The target is a PemK/MazF family toxin from a type II toxin-antitoxin system of Paenibacillus. Its binding site combines a helix near the C-terminus, the tail beyond it, and neighboring strands and loops. The starting binder is an 83-residue helical miniprotein that meets this surface with its first and third helices.

Target sequence: MNILTDIKRGQVYYADLGTIPDIKKSSVQRGVRPVVIISNDINNKYSPTVNIVPLSTSQKKSMPMHVHLSKDLVGLDYDSIALCEQTSVLDKSSLSQHIITLGSDTMSKIENCIMMQYSIGI

Starting binder sequence: DLAEYFAANNEALLLAHRFQRARRAGRPVDKDDIRRLQRLFEIYRALFEAMGGPASGTFESRLAAVLLDFFRRVLARYGPALH

Structure prediction before any mutation:
Amino acid sequence: MNILTDIKRGQVYYADLGTIPDIKKSSVQRGVRPVVIISNDINNKYSPTVNIVPLSTSQKKSMPMHVHLSKDLVGLDYDSIALCEQTSVLDKSSLSQHIITLGSDTMSKIENCIMMQYSIGI
Amino acid sequence: DLAEYFAANNEALLLAHRFQRARRAGRPVDKDDIRRLQRLFEIYRALFEAMGGPASGTFESRLAAVLLDFFRRVLARYGPALH
Repeated sequence: MNILTDIKRGQVYYADLGTIPDIKKSSVQRGVRPVVIISNDINNKYSPTVNIVPLSTSQKKSMPMHVHLSKDLVGLDYDSIALCEQTSVLDKSSLSQHIITLGSDTMSKIENCIMMQYSIGI
Repeated sequence: DLAEYFAANNEALLLAHRFQRARRAGRPVDKDDIRRLQRLFEIYRALFEAMGGPASGTFESRLAAVLLDFFRRVLARYGPALH
């Protein structure tokens, strides 16, 4: 088993999202997309799973629960959106390549966006 | 301890996601999720307070305060209907 051992909050990895039950299963090798690690580093060290926020390259999506990531500021190939309403759990084995590490300002925006979605009425 | 608190934060976040996903889909809230929340809520609240509550100022404590408030609202709305 090839498990990445230095996973930290704020890192962006390619991940195979075909392992998420509520996502379409057709794209195991084609469903690889970037994800941001949002789980804390105690979890990341000791748990076989991590919590993530997926990134999308959609250029026309604009929603309050999204954080825009400028490719030039963060070091991605494309401008991306962190889909904070789509948090989920992945096995570490679903992660492959570490792409970038987000700075504290960007992570603060993602954290606030995650918290905001639970401040709305039920 | 700290590791137990962080694990509770992650479980709480996942459970909160399940409630919001059901709401967005227009589906009724799963009664098993409500029962799971009832058991988690007291443990999570106790850990939150043991770690300094809102005064601690960490992301984990800010998240816990938000999630505990959200969970309180979920339990108020759906808890009485479990019988």

All structures and effects here come from a predictive model, and real binding may differ. Each variant is compared with the parent sequence, the best design so far, and every substitution is in the binder.

What happens when L13→R, A16→W, R24→V and R77→I are made together? L13 and A16 lie against target Y118, R24 hydrogen bonds to target E85 and Q117, and R77 to the backbone of target I122. Predicted affinity falls sharply, and no reliable binding mode emerges. A charge and a bulky ring may crowd the target's tyrosine, while valine and isoleucine cannot replace the arginines' hydrogen bonds.

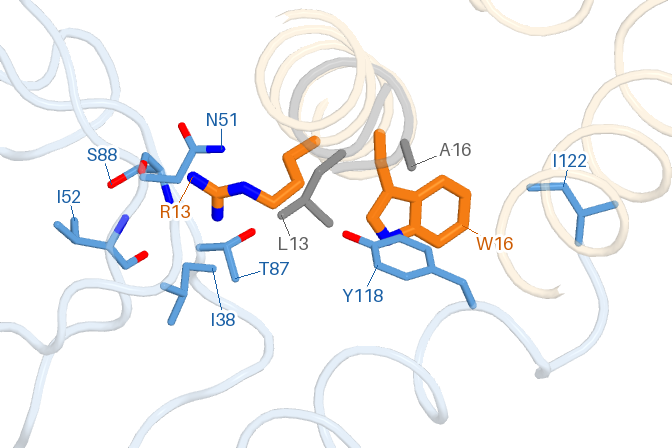
L13→R and A16→W overlaid on the parent's pose near target N51, T87 and Y118, with old side chains gray, new ones orange and target residues blue. Dashes in these pictures mark polar contacts in a single prediction; only those that persist from model to model count as bonds in the text.

How do R62→V and V74→A fare? Both sit in the third helix, R62 against target M115 and V74 against target I122. The pair is computed to be strongly unfavorable, leaving the binder's placement uncertain. Shorter side chains may fail to reach these nonpolar partners.

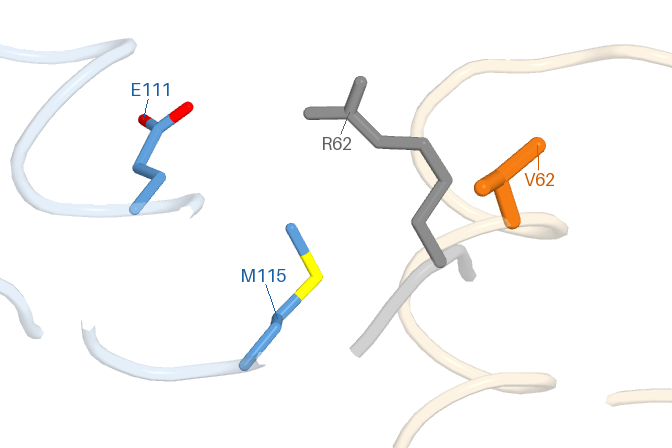
R62→V overlaid on the parent's pose, with target E111 and M115.

What about Q20→N, R21→Q, F59→Y and R62→L? Q20 touches target Q117 and Y118, and R21 hydrogen bonds to the backbone of target D22. F59 rests on target R9, E111 and M115, the last shared with R62. The modelled interaction gets much weaker, with no dependable pose. Shortening the polar side chains could break their hydrogen bonds, though any of the substitutions might be responsible.

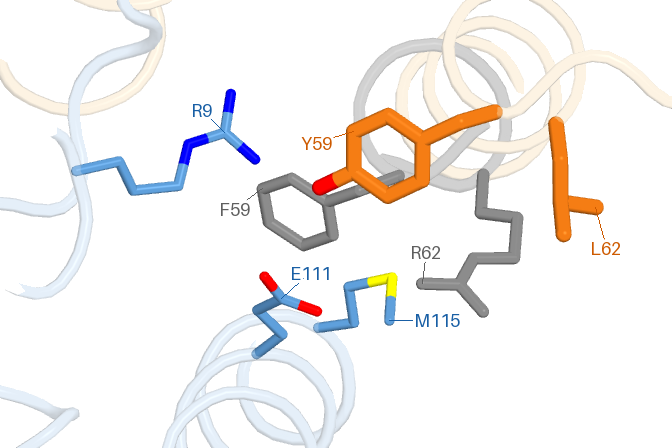
F59→Y and R62→L overlaid on the parent's pose, with target R9, E111 and M115.

What follows from L2→I, N9→K, S56→D and F70→Y? Only F70 has steady partners, target Y118 and I122. Predicted affinity rises greatly, and this variant becomes the parent sequence. The binder shifts: I2 meets target I42, K9 hydrogen bonds to target N51, and N10 gains a hydrogen bond to target T49, although A16 leaves target Y118. Y70 keeps its partners, and D56 has no steady contact. Lysine's reach and the added nonpolar contact plausibly help, but no single substitution can be credited.

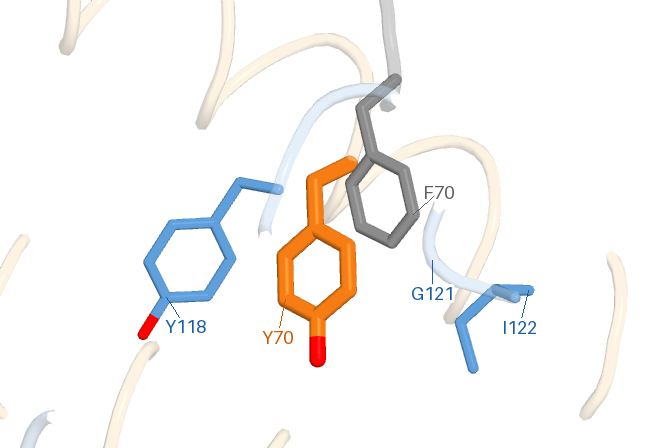
F70→Y with target Y118, G121 and I122.

In this new parent, what do L67→M and R73→F do? L67 contacts target Y118, while R73 hydrogen bonds to the backbone of target Y118, S119 and G121. The combination is predicted to be highly deleterious. M67 retains its partner, but F73 simply leans on target I120. Arginine suits the exposed carbonyls at a helix end, so losing its hydrogen bonds is a likely cause.

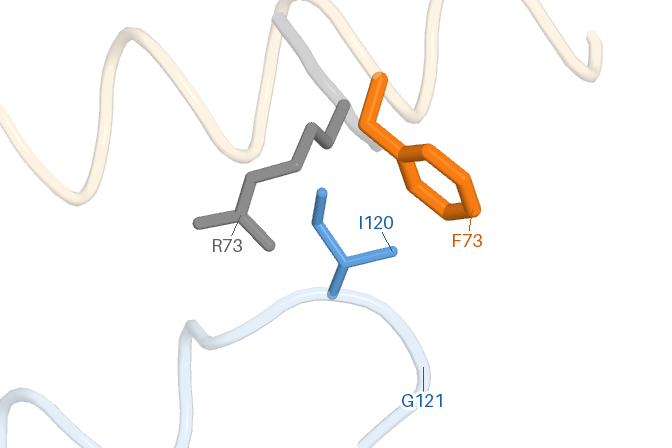
R73→F near target I120 and G121, with the old binder overlaid on the new pose.

How does the interface respond to F59→I with R62→M? F59 now sits on target E111 and M115, and R62 only grazes that methionine. Predicted affinity drops steeply, and the model finds no convincing complex. Although both replacements are nonpolar, branched isoleucine may cover this patch less well than a flat ring.

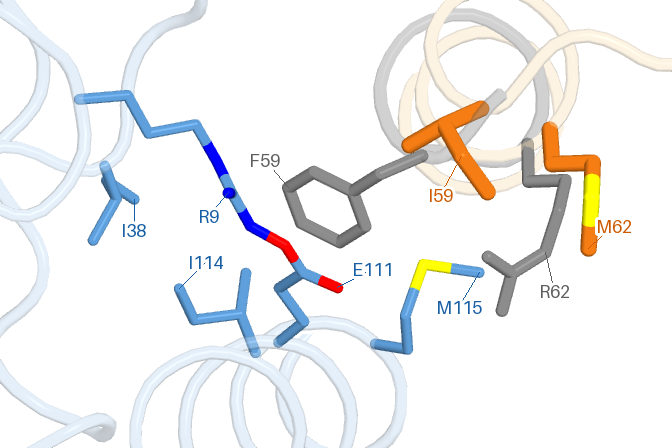
F59→I and R62→M overlaid on the parent's pose, with target E111, I114 and M115.

Where do F6→L and E60→A lead? F6 covers target N40, I42 and N43, and E60 also touches target N40. The modelled interaction weakens greatly and loses its defined pose. Both substitutions remove bulk around the same target asparagine, perhaps leaving it poorly covered.

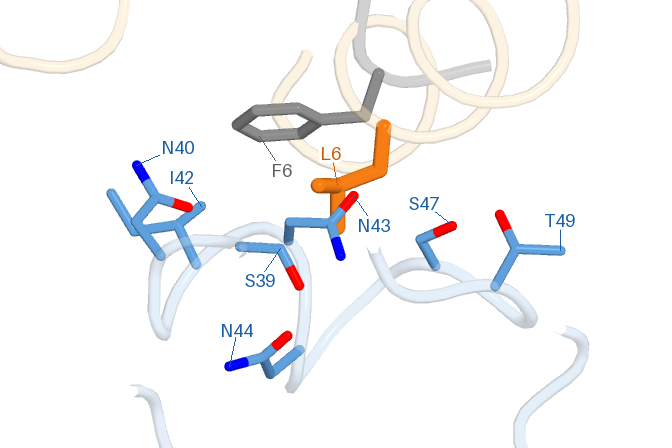
F6→L overlaid on the parent's pose, with target N40, I42 and N43.

What is the effect of F59→Y with R62→K? These again alter the ring on target E111 and M115 and the arginine at the methionine's edge. Computed binding is far less favorable, with no trustworthy placement. Ring and charge are both preserved, so the added hydroxyl may fit poorly, or arginine may matter more than its light contact suggests.

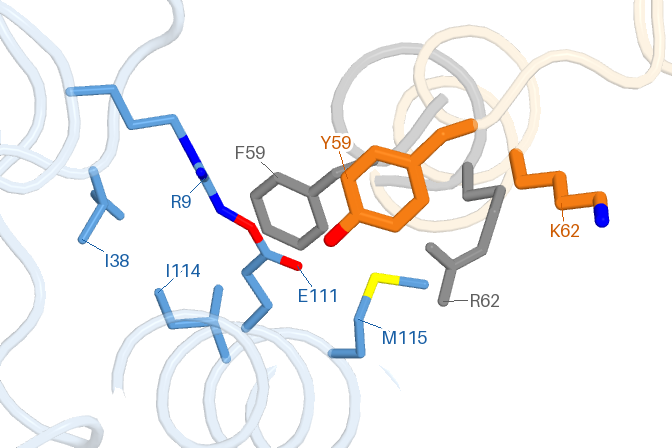
F59→Y and R62→K overlaid on the parent's pose, with target R9, E111 and M115.

And F6→Y with L14→M? F6 lies over target N40, I42 and N43, and L14 against target V89. The result is predicted to be neutral, so the parent sequence stays. Both replacements keep their contacts, and Y6 adds a hydrogen bond to target N40. Retaining a ring and a nonpolar chain apparently preserves the fit, with no net gain from the extra bond.

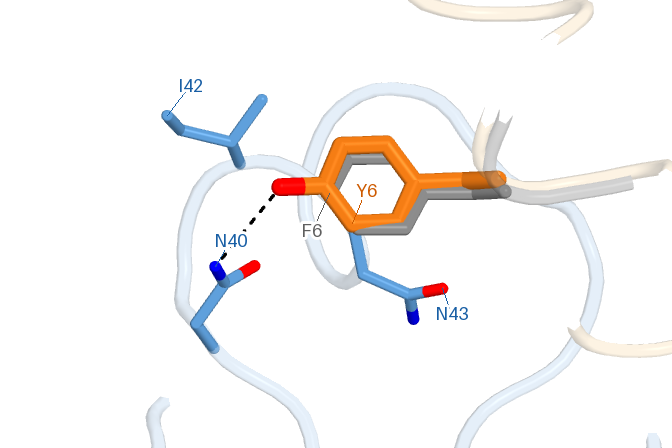
F6→Y with target N40, I42 and N43.

What comes of F6→D, K9→Y, Q20→R and R24→I? F6 covers the patch around target I42, K9 bonds to target N51, Q20 now touches target I122, and R24 has no steady partner. Predicted affinity falls a long way, and the pose becomes uncertain. Aspartate offers little surface to the target's isoleucine, and tyrosine may not reproduce lysine's hydrogen bond.

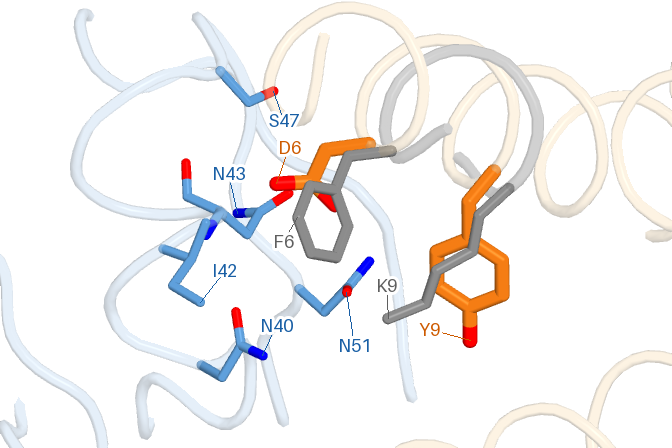
K9→Y and F6→D overlaid on the parent's pose, with target N40, I42, N43 and N51.

How do I2→P and F59→Y compare with the parent? I2 contacts target I42, and F59 contacts target E111 and M115. They are computed to be very unfavorable, yielding no reliable complex. Proline could disturb the start of the helix, but Y59 is also a suspect, having appeared in earlier variants that fared poorly.

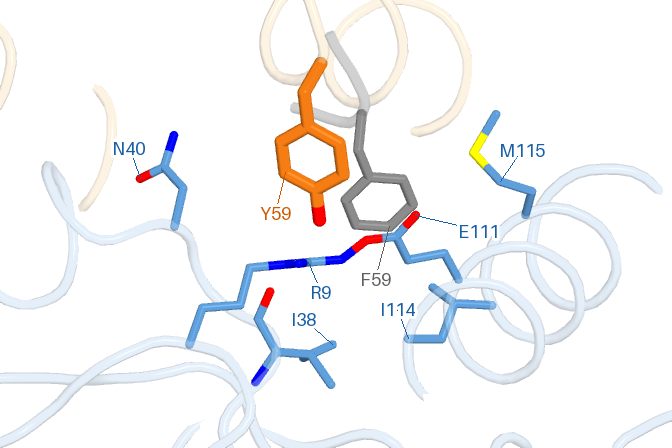
F59→Y overlaid on the parent's pose, with target R9, E111, I114 and M115.

What if I2→F is paired with Q20→Y? The old residues touch target I42 and I122, respectively. The modelled interaction becomes far weaker, without a settled binding mode. Either ring may be too bulky for its position, though there are no dependable contacts to confirm this.

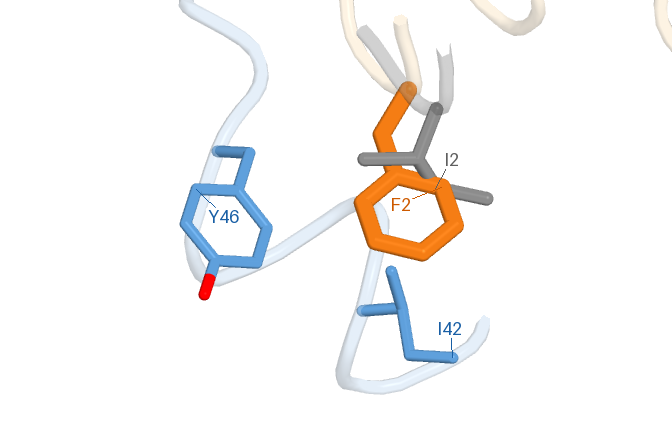
I2→F with target I42 and Y46.

What do L13→F and F59→N bring? L13 lies between target V89 and Y118, and F59 on target E111 and M115. The prediction is strongly deleterious, and the binder cannot be placed with confidence. Phenylalanine may overfill the leucine's space, while small, polar asparagine is a poor match for the target's methionine.

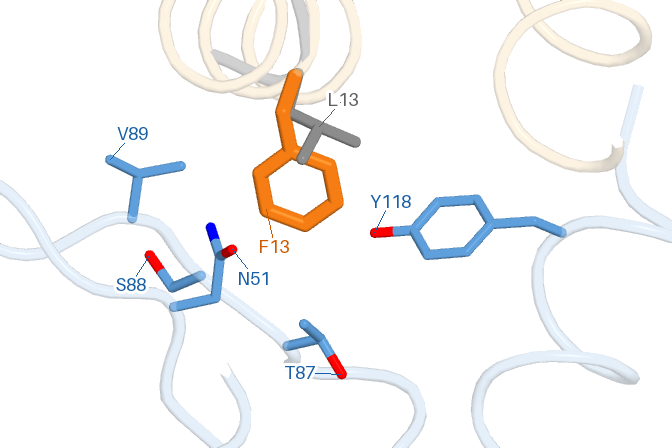
L13→F overlaid on the parent's pose, with target N51, V89 and Y118.

How about Q20→H and V66→I? Q20 touches target I122, and V66 rests on target M115, Y118 and S119. Predicted affinity falls, though less drastically than in the other losses. I66 keeps those partners, but H20 has no steady contact and binder L63 loses target M115. The larger isoleucine may nudge the third helix, or the lost contact at position 20 may account for the decline.

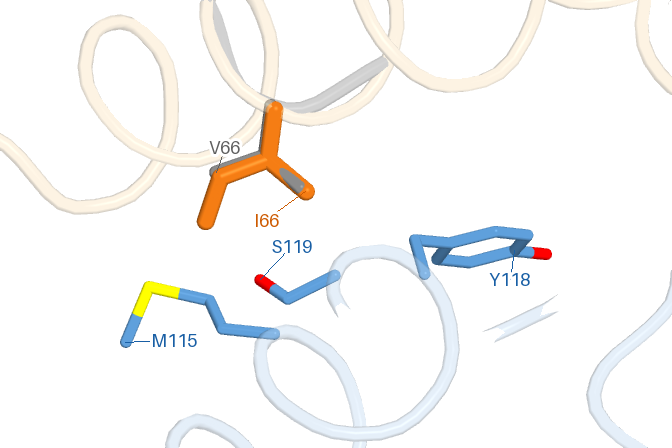
V66→I with target M115, Y118 and S119.

What results from I2→G, F6→I, L14→H and F59→L? The old side chains cover target I42 (I2 and F6), V89 (L14) and M115 (F59). This set is computed to be severely unfavorable, with no credible pose. Each becomes smaller or more polar, probably eroding nonpolar packing across the site.

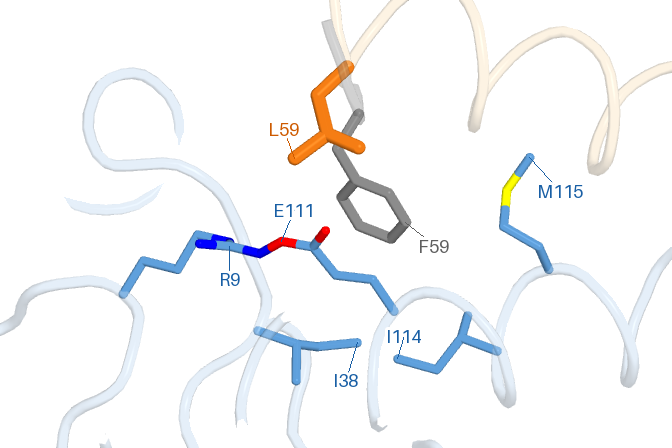
F59→L overlaid on the parent's pose, with target E111, I114 and M115.

What changes with Q20→L and A46→S? Q20 contacts target I122, whereas A46, in the second helix, has no steady target partner. The pair is predicted to be beneficial and is carried forward as the parent sequence. L20 settles against target Q117 and Y118, A16 regains that tyrosine, and H17 bonds to the backbone of target E85, although I2 loses target I42. S46 remains off the interface, so leucine's nonpolar fit beside the target's ring is the likelier explanation, though it is not tested alone.

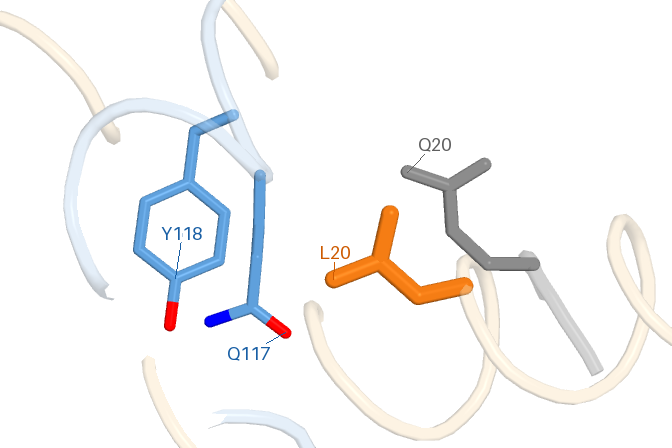
Q20→L near target Q117 and Y118, with the old binder overlaid on the new pose.

From here, how do F6→Y, N10→R, E60→K and L67→D perform? F6 touches target I42 and N43, N10 bonds to target T49 and N51, E60 now forms a salt bridge with target R9, and L67 contacts target Y118. Predicted affinity plunges, leaving no clear pose. Y6 was tolerated earlier, so suspicion falls on the others: K60 could repel the target's arginine, D67 puts charge beside a ring, and R10 may be too long.

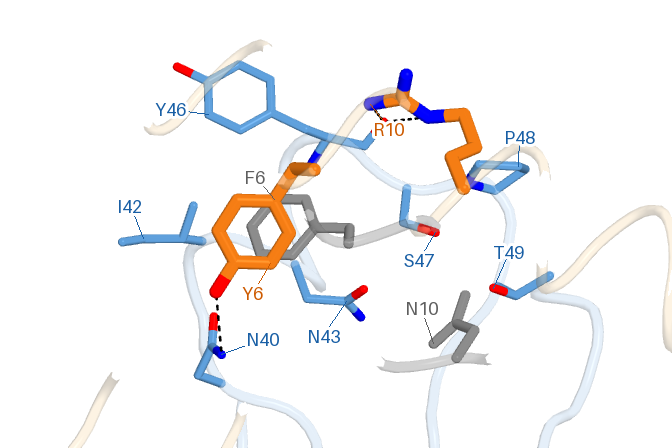
F6→Y and N10→R with target N40, I42, N43 and T49.

What do H17→R, R24→E, F59→Y and L63→I produce? H17 hydrogen bonds to target E85 and Y118, and R24 lies against that glutamate. F59 covers target E111, I114 and M115, and L63 meets target Y118. The modelled interaction is much weaker, and its geometry is unresolved. Arginine may not fit the histidine's niche, and E24 would face a like charge.

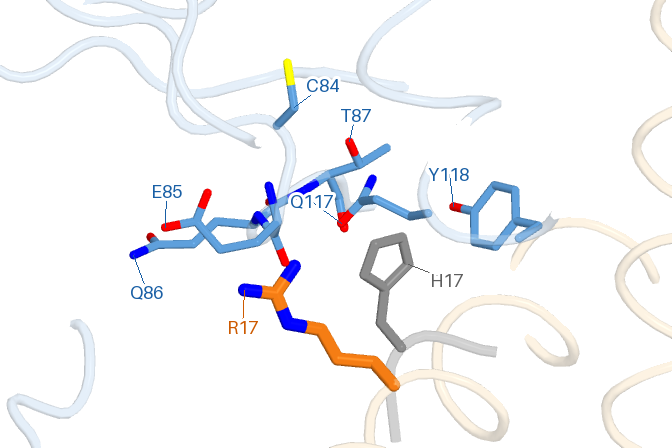
H17→R overlaid on the parent's pose, with target E85, T87 and Y118.

How do L20→F, R24→E, L67→T and R77→M turn out? L20 and L67 both contact target Y118, R24 touches target E85, and R77 touches target I122. Together they are predicted to be very deleterious, with no reliable arrangement. Enlarging one leucine and shrinking the other may spoil the fit around the target's tyrosine, and charge repulsion at E24 is again possible.

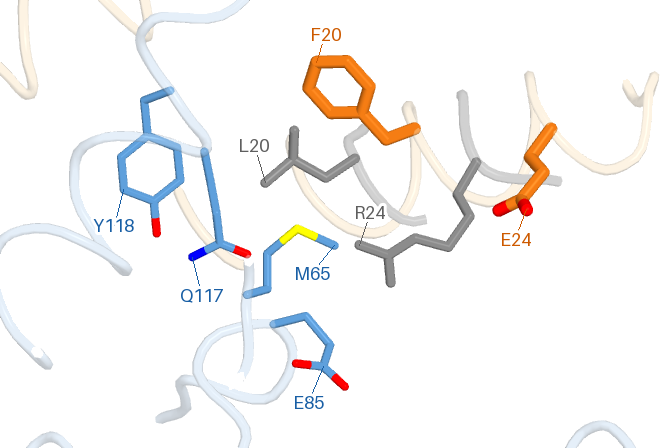
L20→F and R24→E overlaid on the parent's pose, with target E85, Q117 and Y118.

The best design carries L2→I, N9→K, Q20→L, A46→S, S56→D and F70→Y. Its modelled interface is confident, and its predicted affinity is far above that of the start.

Final binder sequence: DIAEYFAAKNEALLLAHRFLRARRAGRPVDKDDIRRLQRLFEIYRSLFEAMGGPADGTFESRLAAVLLDYFRRVLARYGPALH

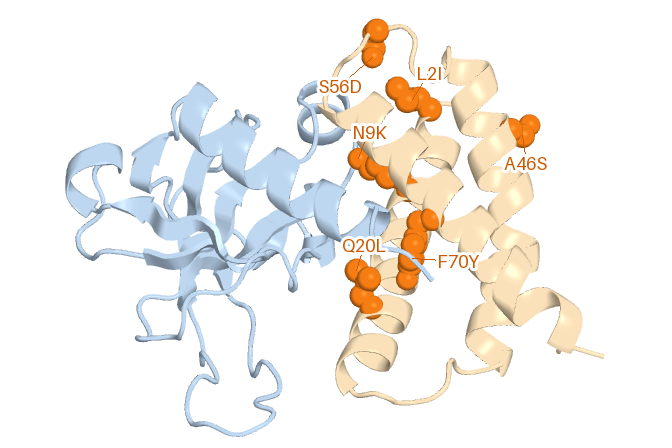
The whole final complex, with the target pale blue, the binder pale orange and side chains that differ from the start as orange spheres.

The predictions favor a binder that surrounds target Y118 with A16, L20, L63, V66, L67 and Y70, and covers target M115 with F59, R62 and V66. Every variant replacing F59 or R62 is computed to be much worse, though neither is changed alone. In the first helix, they favor an aromatic ring at position 6 against target I42 and a flexible nonpolar side chain at 14 against target V89.

Polar contacts frame this packing: binder K9 and N10 bond to target N51, H17 to target E85 and Y118, E60 pairs with target R9, and R73 reaches the backbone at the end of the target's helix. With the caution that substitutions always come in groups, the predictions argue against aromatic rings at binder positions 13 and 20, small polar residues at 59 and 67, loss of the arginine at 73, and like charges facing target R9 or E85.